An antibody Fv against 2-iminobutanoate/2-iminopropanoate deaminase

The target is 2-iminobutanoate/2-iminopropanoate deaminase from Pseudomonadota.

Target sequence: MERRFIEGTWQKKNRAFSPAVITKDGTTIWLAGHEAIHDDYGETLAGDFDAQTHQAFKLLTATLSETGGKLTNLVTMTVYILDARYGDNFIKIRKKYFENFPASALLTVSGFAHPDMMVEIQGIAVINDS

Starting Fv, with heavy (HC) and light (LC) chains each numbered sequentially: VH: QVQLVESGGGVVQPGRSLRLSCAASGFKFDLYDMHWVRQAPGKGLEWVALISVDGSRKYYSDSVKGRFTISRDNSKNTLYLQLKSLRPDDTAVYYCVGKPFLSPSPALEHWGQGTLVTVSS VL: DIQMTQSPSSLSASIGDRVTITCRASRHIGNKLNWYQHKPGRAPKLLIYEASKLQAGVPSRFSGSGSGTDFTFTISSLQPEDFATYYCQQDLRVPLAFGGGTKVDIK

Co-folded model of the target and the binder:
């Protein structure tokens, strides 16, 4: 399986996404939305957008590990946030998790399935056939 | 090569303050929850404090709560512990410890060699 | 807070012996229990995580079992380099907690 990341403008690079990702062959993994309102110790993350974002990436990594993949196998993500003011926070955090950025849409929504949720991440990964 | 190097230990009088530092290298420091663990002479390991990957969440043992402050500077790959109102029973070797945030099964994985704090008159 | 009770506090054994150490949590912790080795003058070392999983690079003579409140750590054939103090640690809730330690001495 090969992946090619289409290079975006300097503005798109600053927002940590690729305009497109090209894949050939491989196993496609269709991911549900991932979110977290508690940390690993059961403490609430209500009101803490950054902590919820980090925890959502951790949960994605765990799900991908069960499939034989890793977070860097994401080819695209759709990101839902509660308020546009958190968009820059999300971008700053996403930069920590990727060297080659997935395709992305980042959308503000009016709410989530739980009142404490502030962010949810859904995506598609592609891994090598075994 | 993973390294955690503590510094700032020494001999101090009761009631005084110290600041411990821990320099990290060889891993993505900002993807690790960081901990302090101490061992008093002749005693077992005691968990002291933890700070989350982005520094926003901090947790302390009851024995140090209100006296110690954990912090981190991810731009410098450095963990800190500010020790205030020191008591003789705070005398211990203090270990800097890394717990990987993204590991499927995280545990206290990376340990420094420790720095000795002695609190005596 | 979760209390960890470790036994025995010390033991003496000969090279080649099977060594068993137990750890009990004051409440159910599932599999959130880790085991560490600590030698004098050295940093502690992670051996076992999630009650039974062997850390990479750790010899297979080390093993762990149990869930819930009762956990066991075993060295199947004690080697000279296994002289150390061993600690269990709960990883479910803050504040985190270690057991009191088990010092393993050679007879």
């Amino acid at each position: 399986m090969e992946r090619r990341f289409i290079e975006g403008t300097w503005q798109k690079k600053n927002r940590a996404f690729s305009p497109a990702v090209i894949t050939k062959d491989g196993t496609t993994i269709w991911l549900a939305g991932h979110e977290a309102i508690h940390d690993d110790y059961g403490e609430t993350l209500a009101g803490d957008f950054d902590a919820q974002t980090h925890q959502a990436f951790k949960l994605l990594t765990a799900t991908l590990s069960e499939t034989g993949g890793k977070l860097t196998n994401l080819v695209t993500m759709t990101v839902y946030i509660l308020d546009a003011r958190y968009g820059d926070n999300f971008i700053k955090i996403r930069k920590k998790y990727f060297e080659n950025f997935p395709a992305s849409a980042l959308l503000t929504v009016s709410g989530f399935a739980h009142p404490d949720m502030m962010v949810e991440i859904q995506g598609i990964a592609v891994i090598n056939d075994s | 090569q993973v390294q955690l190097v503590e510094s700032g230990g020494g001999v101090v009088q009761p009631g005084r303050s110290l600041r411990l530092s821990c320099a990290a290298s060889g891993f993505k420091f900002d993807l690790y929850d960081m901990h302090w663990v101490r061992q008093a002479p002749g005693k077992g390991l005691e968990w002291v404090a933890l700070i989350s990957v982005d520094g926003s969440r901090k947790y302390y043992s009851d024995s140090v709560k209100g006296r110690f402050t954990i912090s981190r500077d991810n731009s410098k790959n450095t963990l800190y512990l500010q020790l205030k109102s020191l008591r003789p029973d705070d005398t211990a070797v203090y270990y800097c410890v890394g717990k990987p945030f993204l590991s499927p099964s995280p545990a206290l994985e990376h340990w420094g060699q420790g720095t000795l704090v002695t609190v005596s008159s | 807070d979760i209390q960890m009770t470790q036994s025995p506090s010390s033991l003496s054994a000969s090279i080649g012996d099977r060594v068993t150490i137990t750890c009990r949590a004051s409440r159910h912790i599932g599999n959130k229990l880790n085991w560490y080795q600590h030698k004098p003058g050295r940093a502690p070392k992670l051996l076992i995580y999630e009650a039974s999983k062997l850390q990479a690079g750790v010899p297979s003579r080390f093993s762990g079992s149990g869930s819930g409140t009762d956990f066991t750590f075993t060295i199947s054939s004690l080697q000279p380099e296994d002289f150390a103090t061993y600690y269990c640690q709960q990883d479910l809730r803050v504040p985190l907690a270690f057991g009191g330690g088990t010092k393993v001495d050679i007879k």

All structures and binding outcomes here are computed predictions, not measurements.

The first round makes LC D91L, in CDR-L3, and predicted binding moves upward. The aspartate only grazes target Y41, whereas leucine packs against it, and HC D33 gains a hydrogen bond to the same tyrosine. Target Y41 follows D39 and D40 in an acidic loop, so shedding a negative charge may matter as much as the packing. This design becomes the parent sequence, the best so far, on which changes are built and judged.

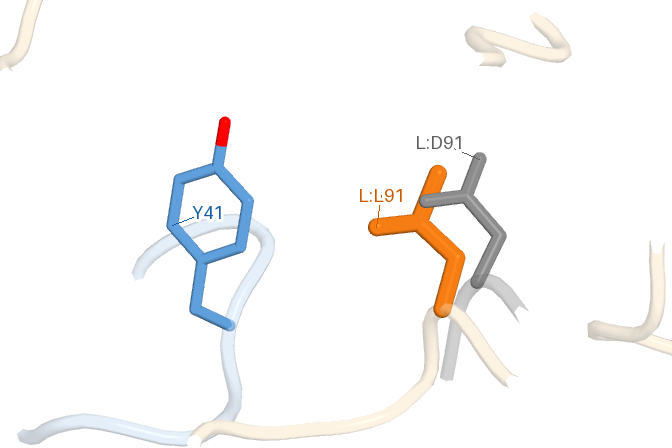
LC D91L beside target Y41, with the old side chain gray, the new one orange and target residues blue. Here and below, any dashes link polar atoms that lie close in one sampled model; the description keeps to bonds found in a majority of the models.

If HC L31N and HC F101L were made together, binding would probably be badly compromised. In CDR-H1, L31 rests on target Y97, while asparagine finds no stable partner. In CDR-H3, leucine keeps F101's contact with target K58 but loses both the packing on H54 and the backbone hydrogen bond to K58. Either loss of nonpolar contact could be responsible.

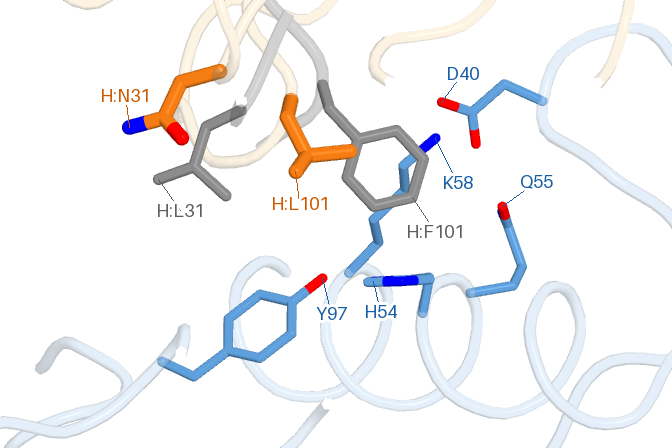
HC F101L and HC L31N with target H54, K58 and Y97.

The LC R93F and LC V94T mutant is expected to bind less avidly than the parent sequence. Phenylalanine settles against target G42, which arginine only brushed. Threonine, however, keeps just the packing on target Y41, giving up valine's backbone hydrogen bond to it and the contact with E43. The looser hold on this loop may outweigh the new contact.

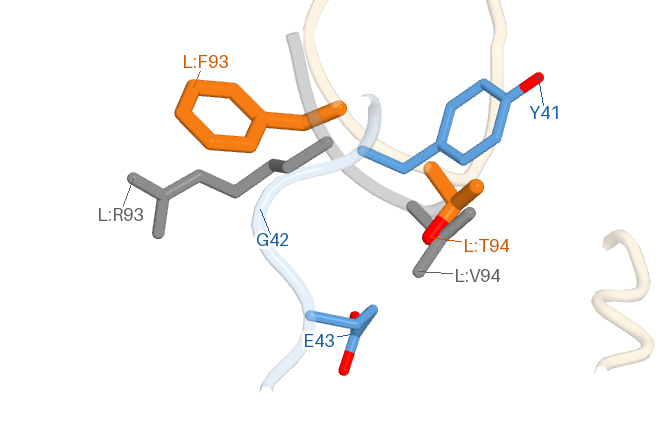
LC V94T and LC R93F with target Y41, G42 and E43.

Pairing HC L31E with HC R57S is a large predicted loss for binding. R57, in CDR-H2, suits the acidic loop well: it forms salt bridges with target D39 and D48, hydrogen bonds to the T44 backbone and lies against L45. Serine, short and neutral, keeps none of this. Glutamate at HC 31 also loses target Y97, so the damage cannot be assigned to one change.

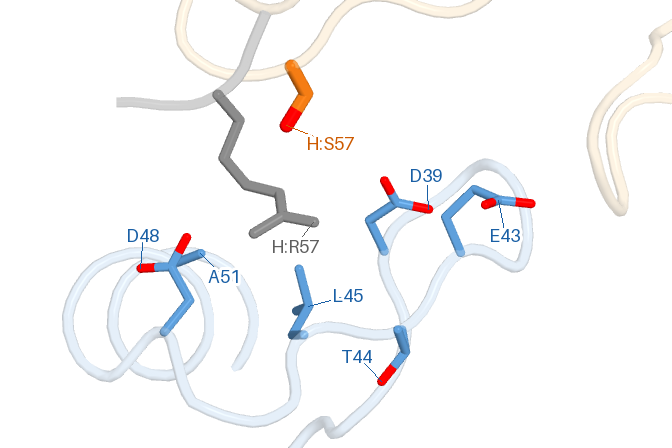
HC R57S with target D39, T44, L45 and D48.

The variant carrying HC K99G and HC L102A, both in CDR-H3, is modelled to bind far less tightly than the parent sequence. Glycine gives up the lysine's salt bridge to target D40 and its hydrogen bond and packing with Y41. Alanine still touches target K58 and Y97 but no longer reaches T61. A new salt bridge from HC D30 to target K96 apparently cannot make up for trimming both side chains.

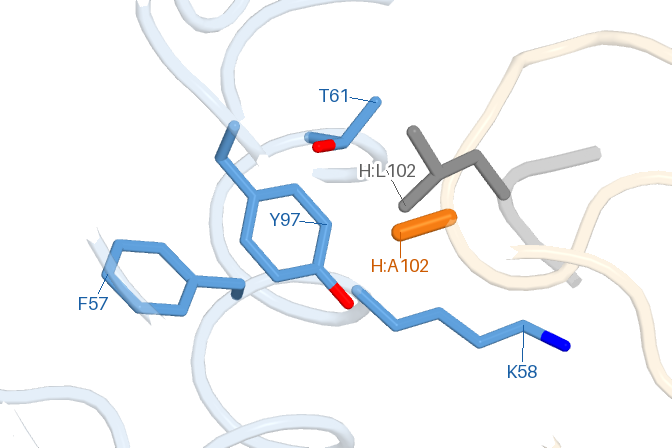
HC L102A with target K58, T61 and Y97.

With LC L92I and LC R93S, computed binding moves downward. Both positions only skim the target loop around Y41, before and after, and LC L91 stops packing on that tyrosine. The effect may be indirect, since the contacts explain little.

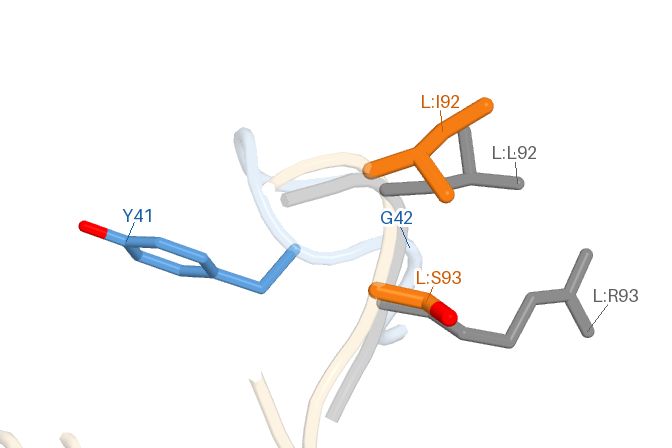
LC L92I and LC R93S near target Y41 and G42.

Combining HC F101Y with LC L92I would probably impair binding severely. Tyrosine keeps the phenylalanine's contacts and adds hydrogen bonds to target Q55 and the H54 backbone, while isoleucine gains a backbone hydrogen bond with target G42. HC K99 loses its bond to target Y41, but that hardly explains so large a drop. Extra hydrogen bonds need not improve a design, perhaps because polar groups must shed water to form them.

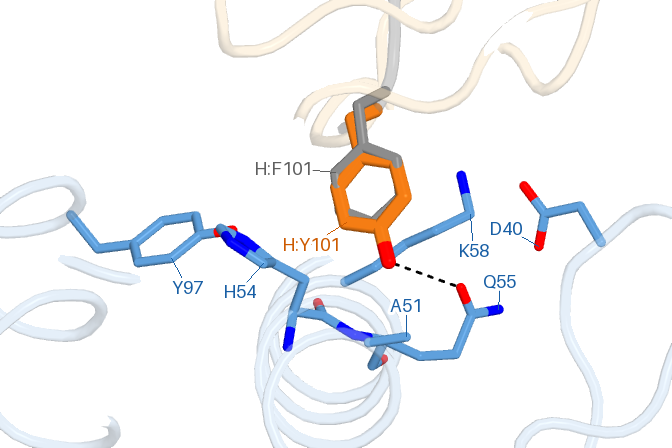
HC F101Y with target H54, Q55 and K58.

The HC Y59F and HC S103D mutant is predicted to bind much less avidly than the parent sequence. Without its hydroxyl, HC 59 in CDR-H2 loses the hydrogen bond to target D39; it also leaves Y41 and keeps only E43. HC D33 and HC H35 stop packing on target Y41 too. Aspartate at HC 103 stays at the fringe of target K58, as serine did, with no salt bridge to offset these losses.

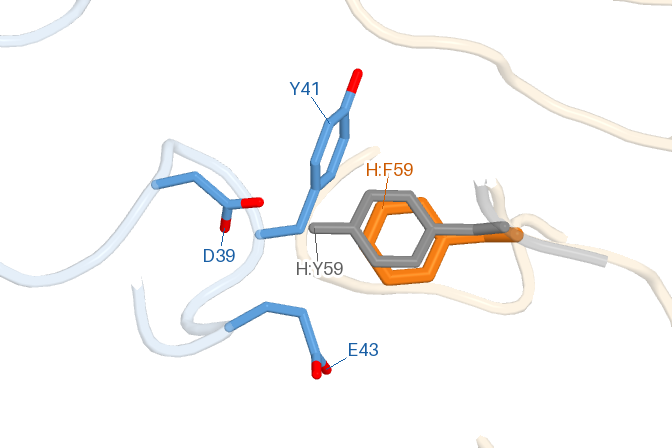
HC Y59F with target D39, Y41 and E43.

HC R57H with HC L102G is a heavy loss for modelled binding. Histidine manages a hydrogen bond to target D48 but lacks arginine's reach and dependable charge, and the salt bridges go. Glycine abandons the packing on target K58 and Y97 and scarcely meets T61. The design thus loosens on the acidic loop and the helical surface at once.

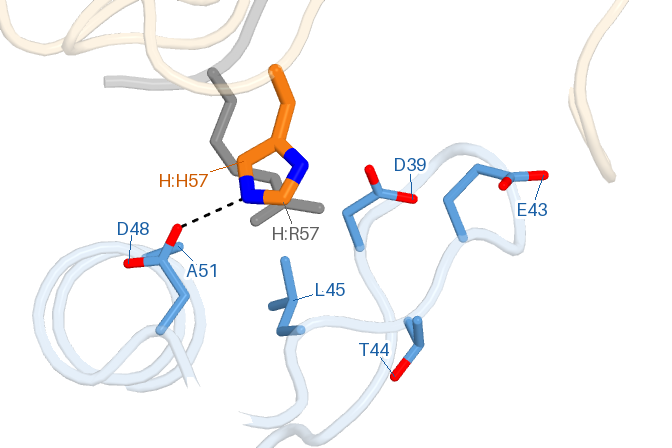
HC R57H with target D39, T44, L45 and D48.

The variant with HC D54L and HC L102N is computed to bind far less tightly than the parent sequence. Locally it looks attractive: leucine in CDR-H2 replaces a repulsion from target D50 with packing on D50, A51 and H54. Asparagine keeps the contacts of HC L102 and adds hydrogen bonds to target T61 and the F57 backbone. A polar amide may be costly against target Y97, and HC D33 and HC H35 lose contacts with target Y41, but the cause is uncertain.

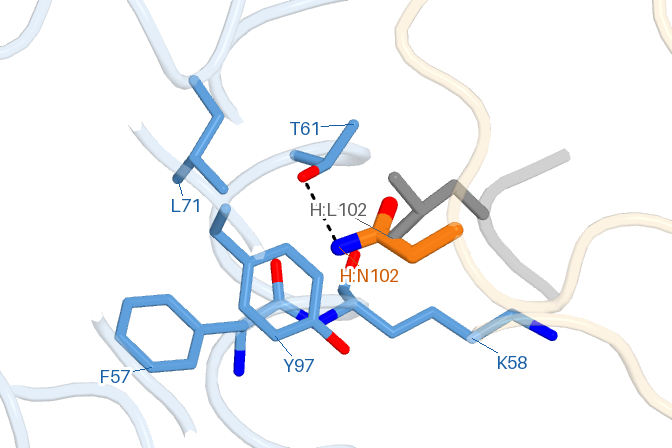
HC L102N with target F57, K58, T61 and Y97.

After HC D54S and HC P106L, predicted binding rises. Serine removes the negative charge next to target D50 while making little contact itself. In CDR-H3, leucine packs on target D40, which proline only approached. HC D30 gains a salt bridge to target K96 and HC L31 packs there too, although HC D33 and HC H35 lose hydrogen bonds to target Y41. Charge relief and added packing are both plausible contributors, and both changes enter the parent sequence.

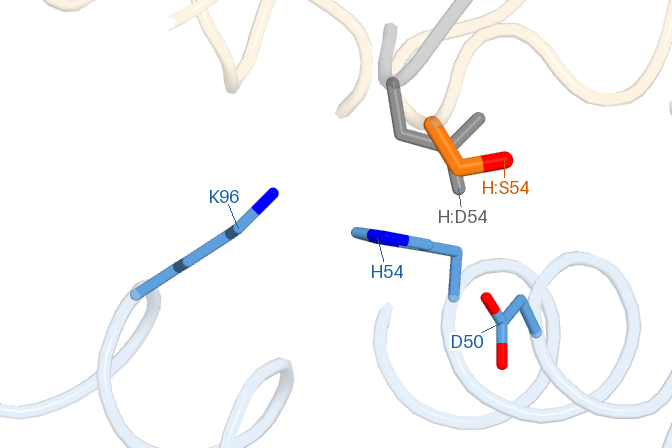
HC D54S with target D50, H54 and K96.

If LC L91T were made, binding would probably be about the same. In the current parent sequence, leucine is only marginally in contact with target Y41, and threonine is similarly distant from D40 and Y41. This suggests that the earlier gain here owed more to removing aspartate than to leucine itself. Leucine stays.

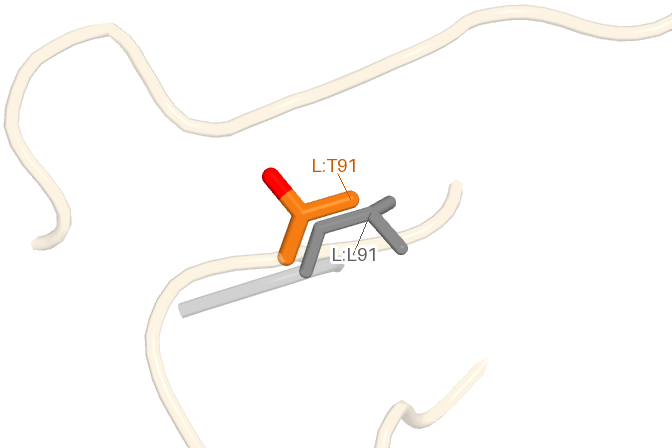
LC L91T, with no target residue close enough to be drawn.

The HC L31T and LC L91Y mutant is expected to bind less avidly than the parent sequence. Threonine still packs on target K96 and Y97, but neighboring HC D30 loses its salt bridge to K96. Tyrosine at LC 91 gets no better purchase on target Y41 than leucine had. The lost bridge or poorly accommodated bulk could account for the decline.

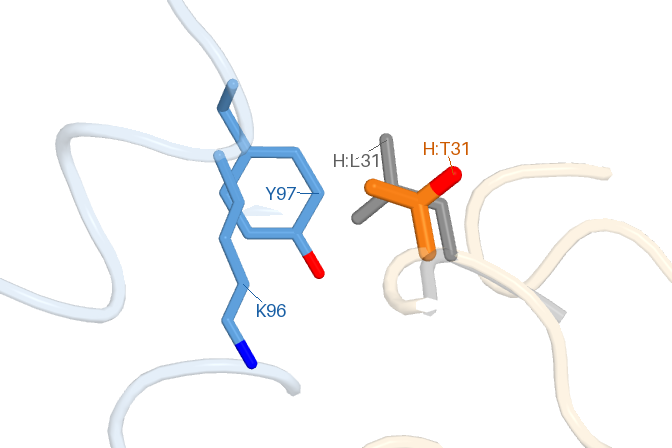
HC L31T with target K96 and Y97.

HC L31N with HC L106T is a predicted loss for binding. Asparagine leaves target Y97 and only grazes K96, and HC D30 trades its salt bridge to K96 for a backbone hydrogen bond. Threonine lets go of target D40. HC D33 recovers its contacts with target Y41, but that seems insufficient to replace the packing of the leucines.

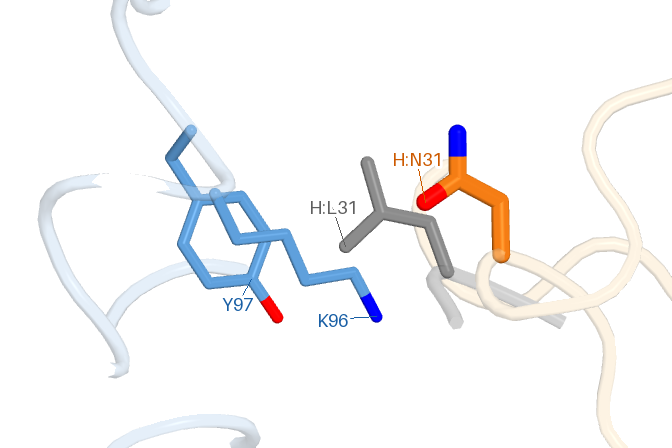
HC L31N with target K96 and Y97.

The variant bearing HC V53P and LC L91F is modelled to bind less tightly than the parent sequence. Valine in CDR-H2 packs on target H54, whereas proline nearly loses touch and may also constrain the loop. Phenylalanine at LC 91, like tyrosine, adds bulk without engaging target Y41 any further.

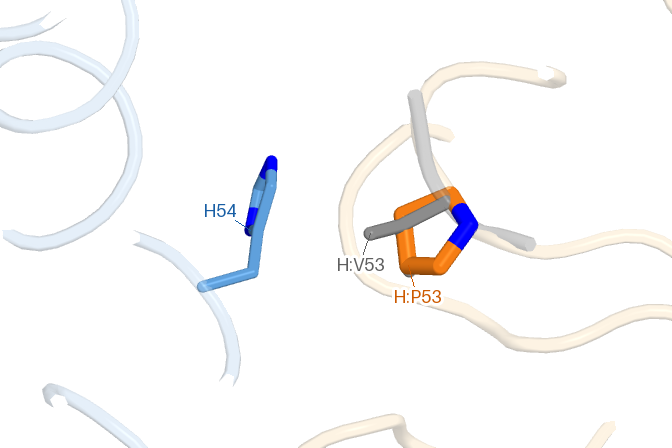
HC V53P beside target H54.

With HC S56T and HC K99Q, computed binding moves upward. Threonine in CDR-H2 preserves serine's hydrogen bond to target D48. In this parent sequence, HC K99 no longer bridges to target D40 and is left near the like charge of target K58. Glutamine removes that repulsion and, unlike the earlier glycine, can hydrogen bond to target Y41. That is the likelier source of the gain, though neither change is tested alone. Both are kept.

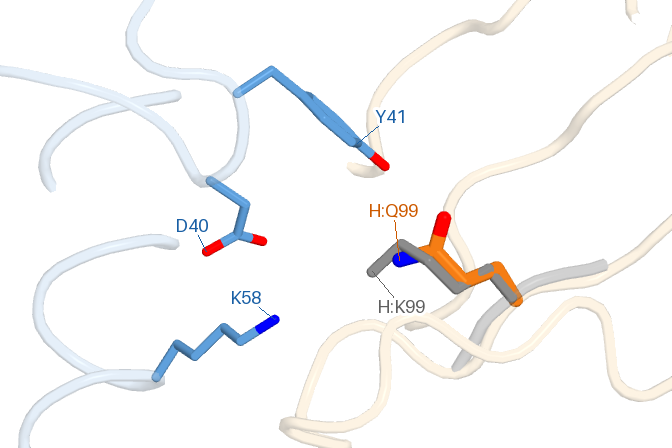
HC K99Q with target D40, Y41 and K58.

This is the best design overall, carrying HC D54S, S56T, K99Q and P106L with LC D91L. It is predicted to bind far better than the start, with a confidently modelled interface.

Final sequence: VH: QVQLVESGGGVVQPGRSLRLSCAASGFKFDLYDMHWVRQAPGKGLEWVALISVSGTRKYYSDSVKGRFTISRDNSKNTLYLQLKSLRPDDTAVYYCVGQPFLSPSLALEHWGQGTLVTVSS VL: DIQMTQSPSSLSASIGDRVTITCRASRHIGNKLNWYQHKPGRAPKLLIYEASKLQAGVPSRFSGSGSGTDFTFTISSLQPEDFATYYCQQLLRVPLAFGGGTKVDIK

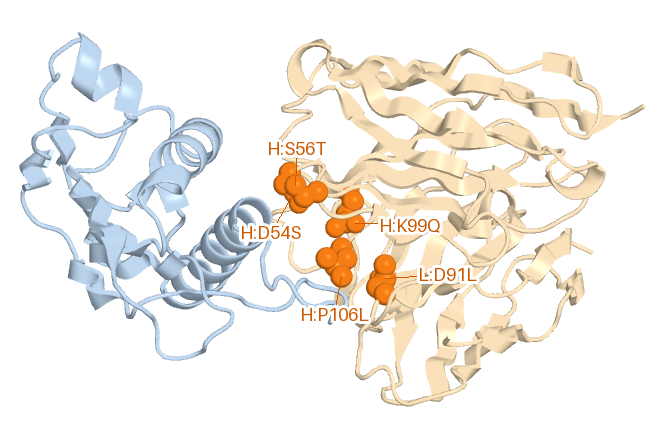
The final complex, with the target pale blue, the binder pale orange and side chains that differ from the start as orange spheres.

The predictions favor a binder that holds both the target's acidic loop and the adjoining helical surface, though paired changes leave most individual preferences as inferences. On the loop, they favor arginine at HC 57 for target D48 and T44, tyrosine at HC 59 for D39, a small hydroxyl residue at HC 56 for D48, and leucine at HC 106 against D40. Target Y41 is best served by nonpolar packing from HC L50, LC V94 and LC L96, with a neutral hydrogen-bonding partner at HC 99.

On the helices, they favor nonpolar side chains: HC V53 on target H54, HC F101 across H54, Q55 and K58, HC L102 on K58, T61 and Y97, and HC L31 on K96 and Y97. Beside them, HC D30 pairs with target K96. HC 54 does best small and neutral, and LC 91 uncharged and of modest size.

The predictions argue against acids at HC 54 and LC 91, lysine close to target K58, and aromatic bulk at LC 91. They also argue against shortening HC R57, or making the nonpolar anchors smaller or more polar, even when new hydrogen bonds appear.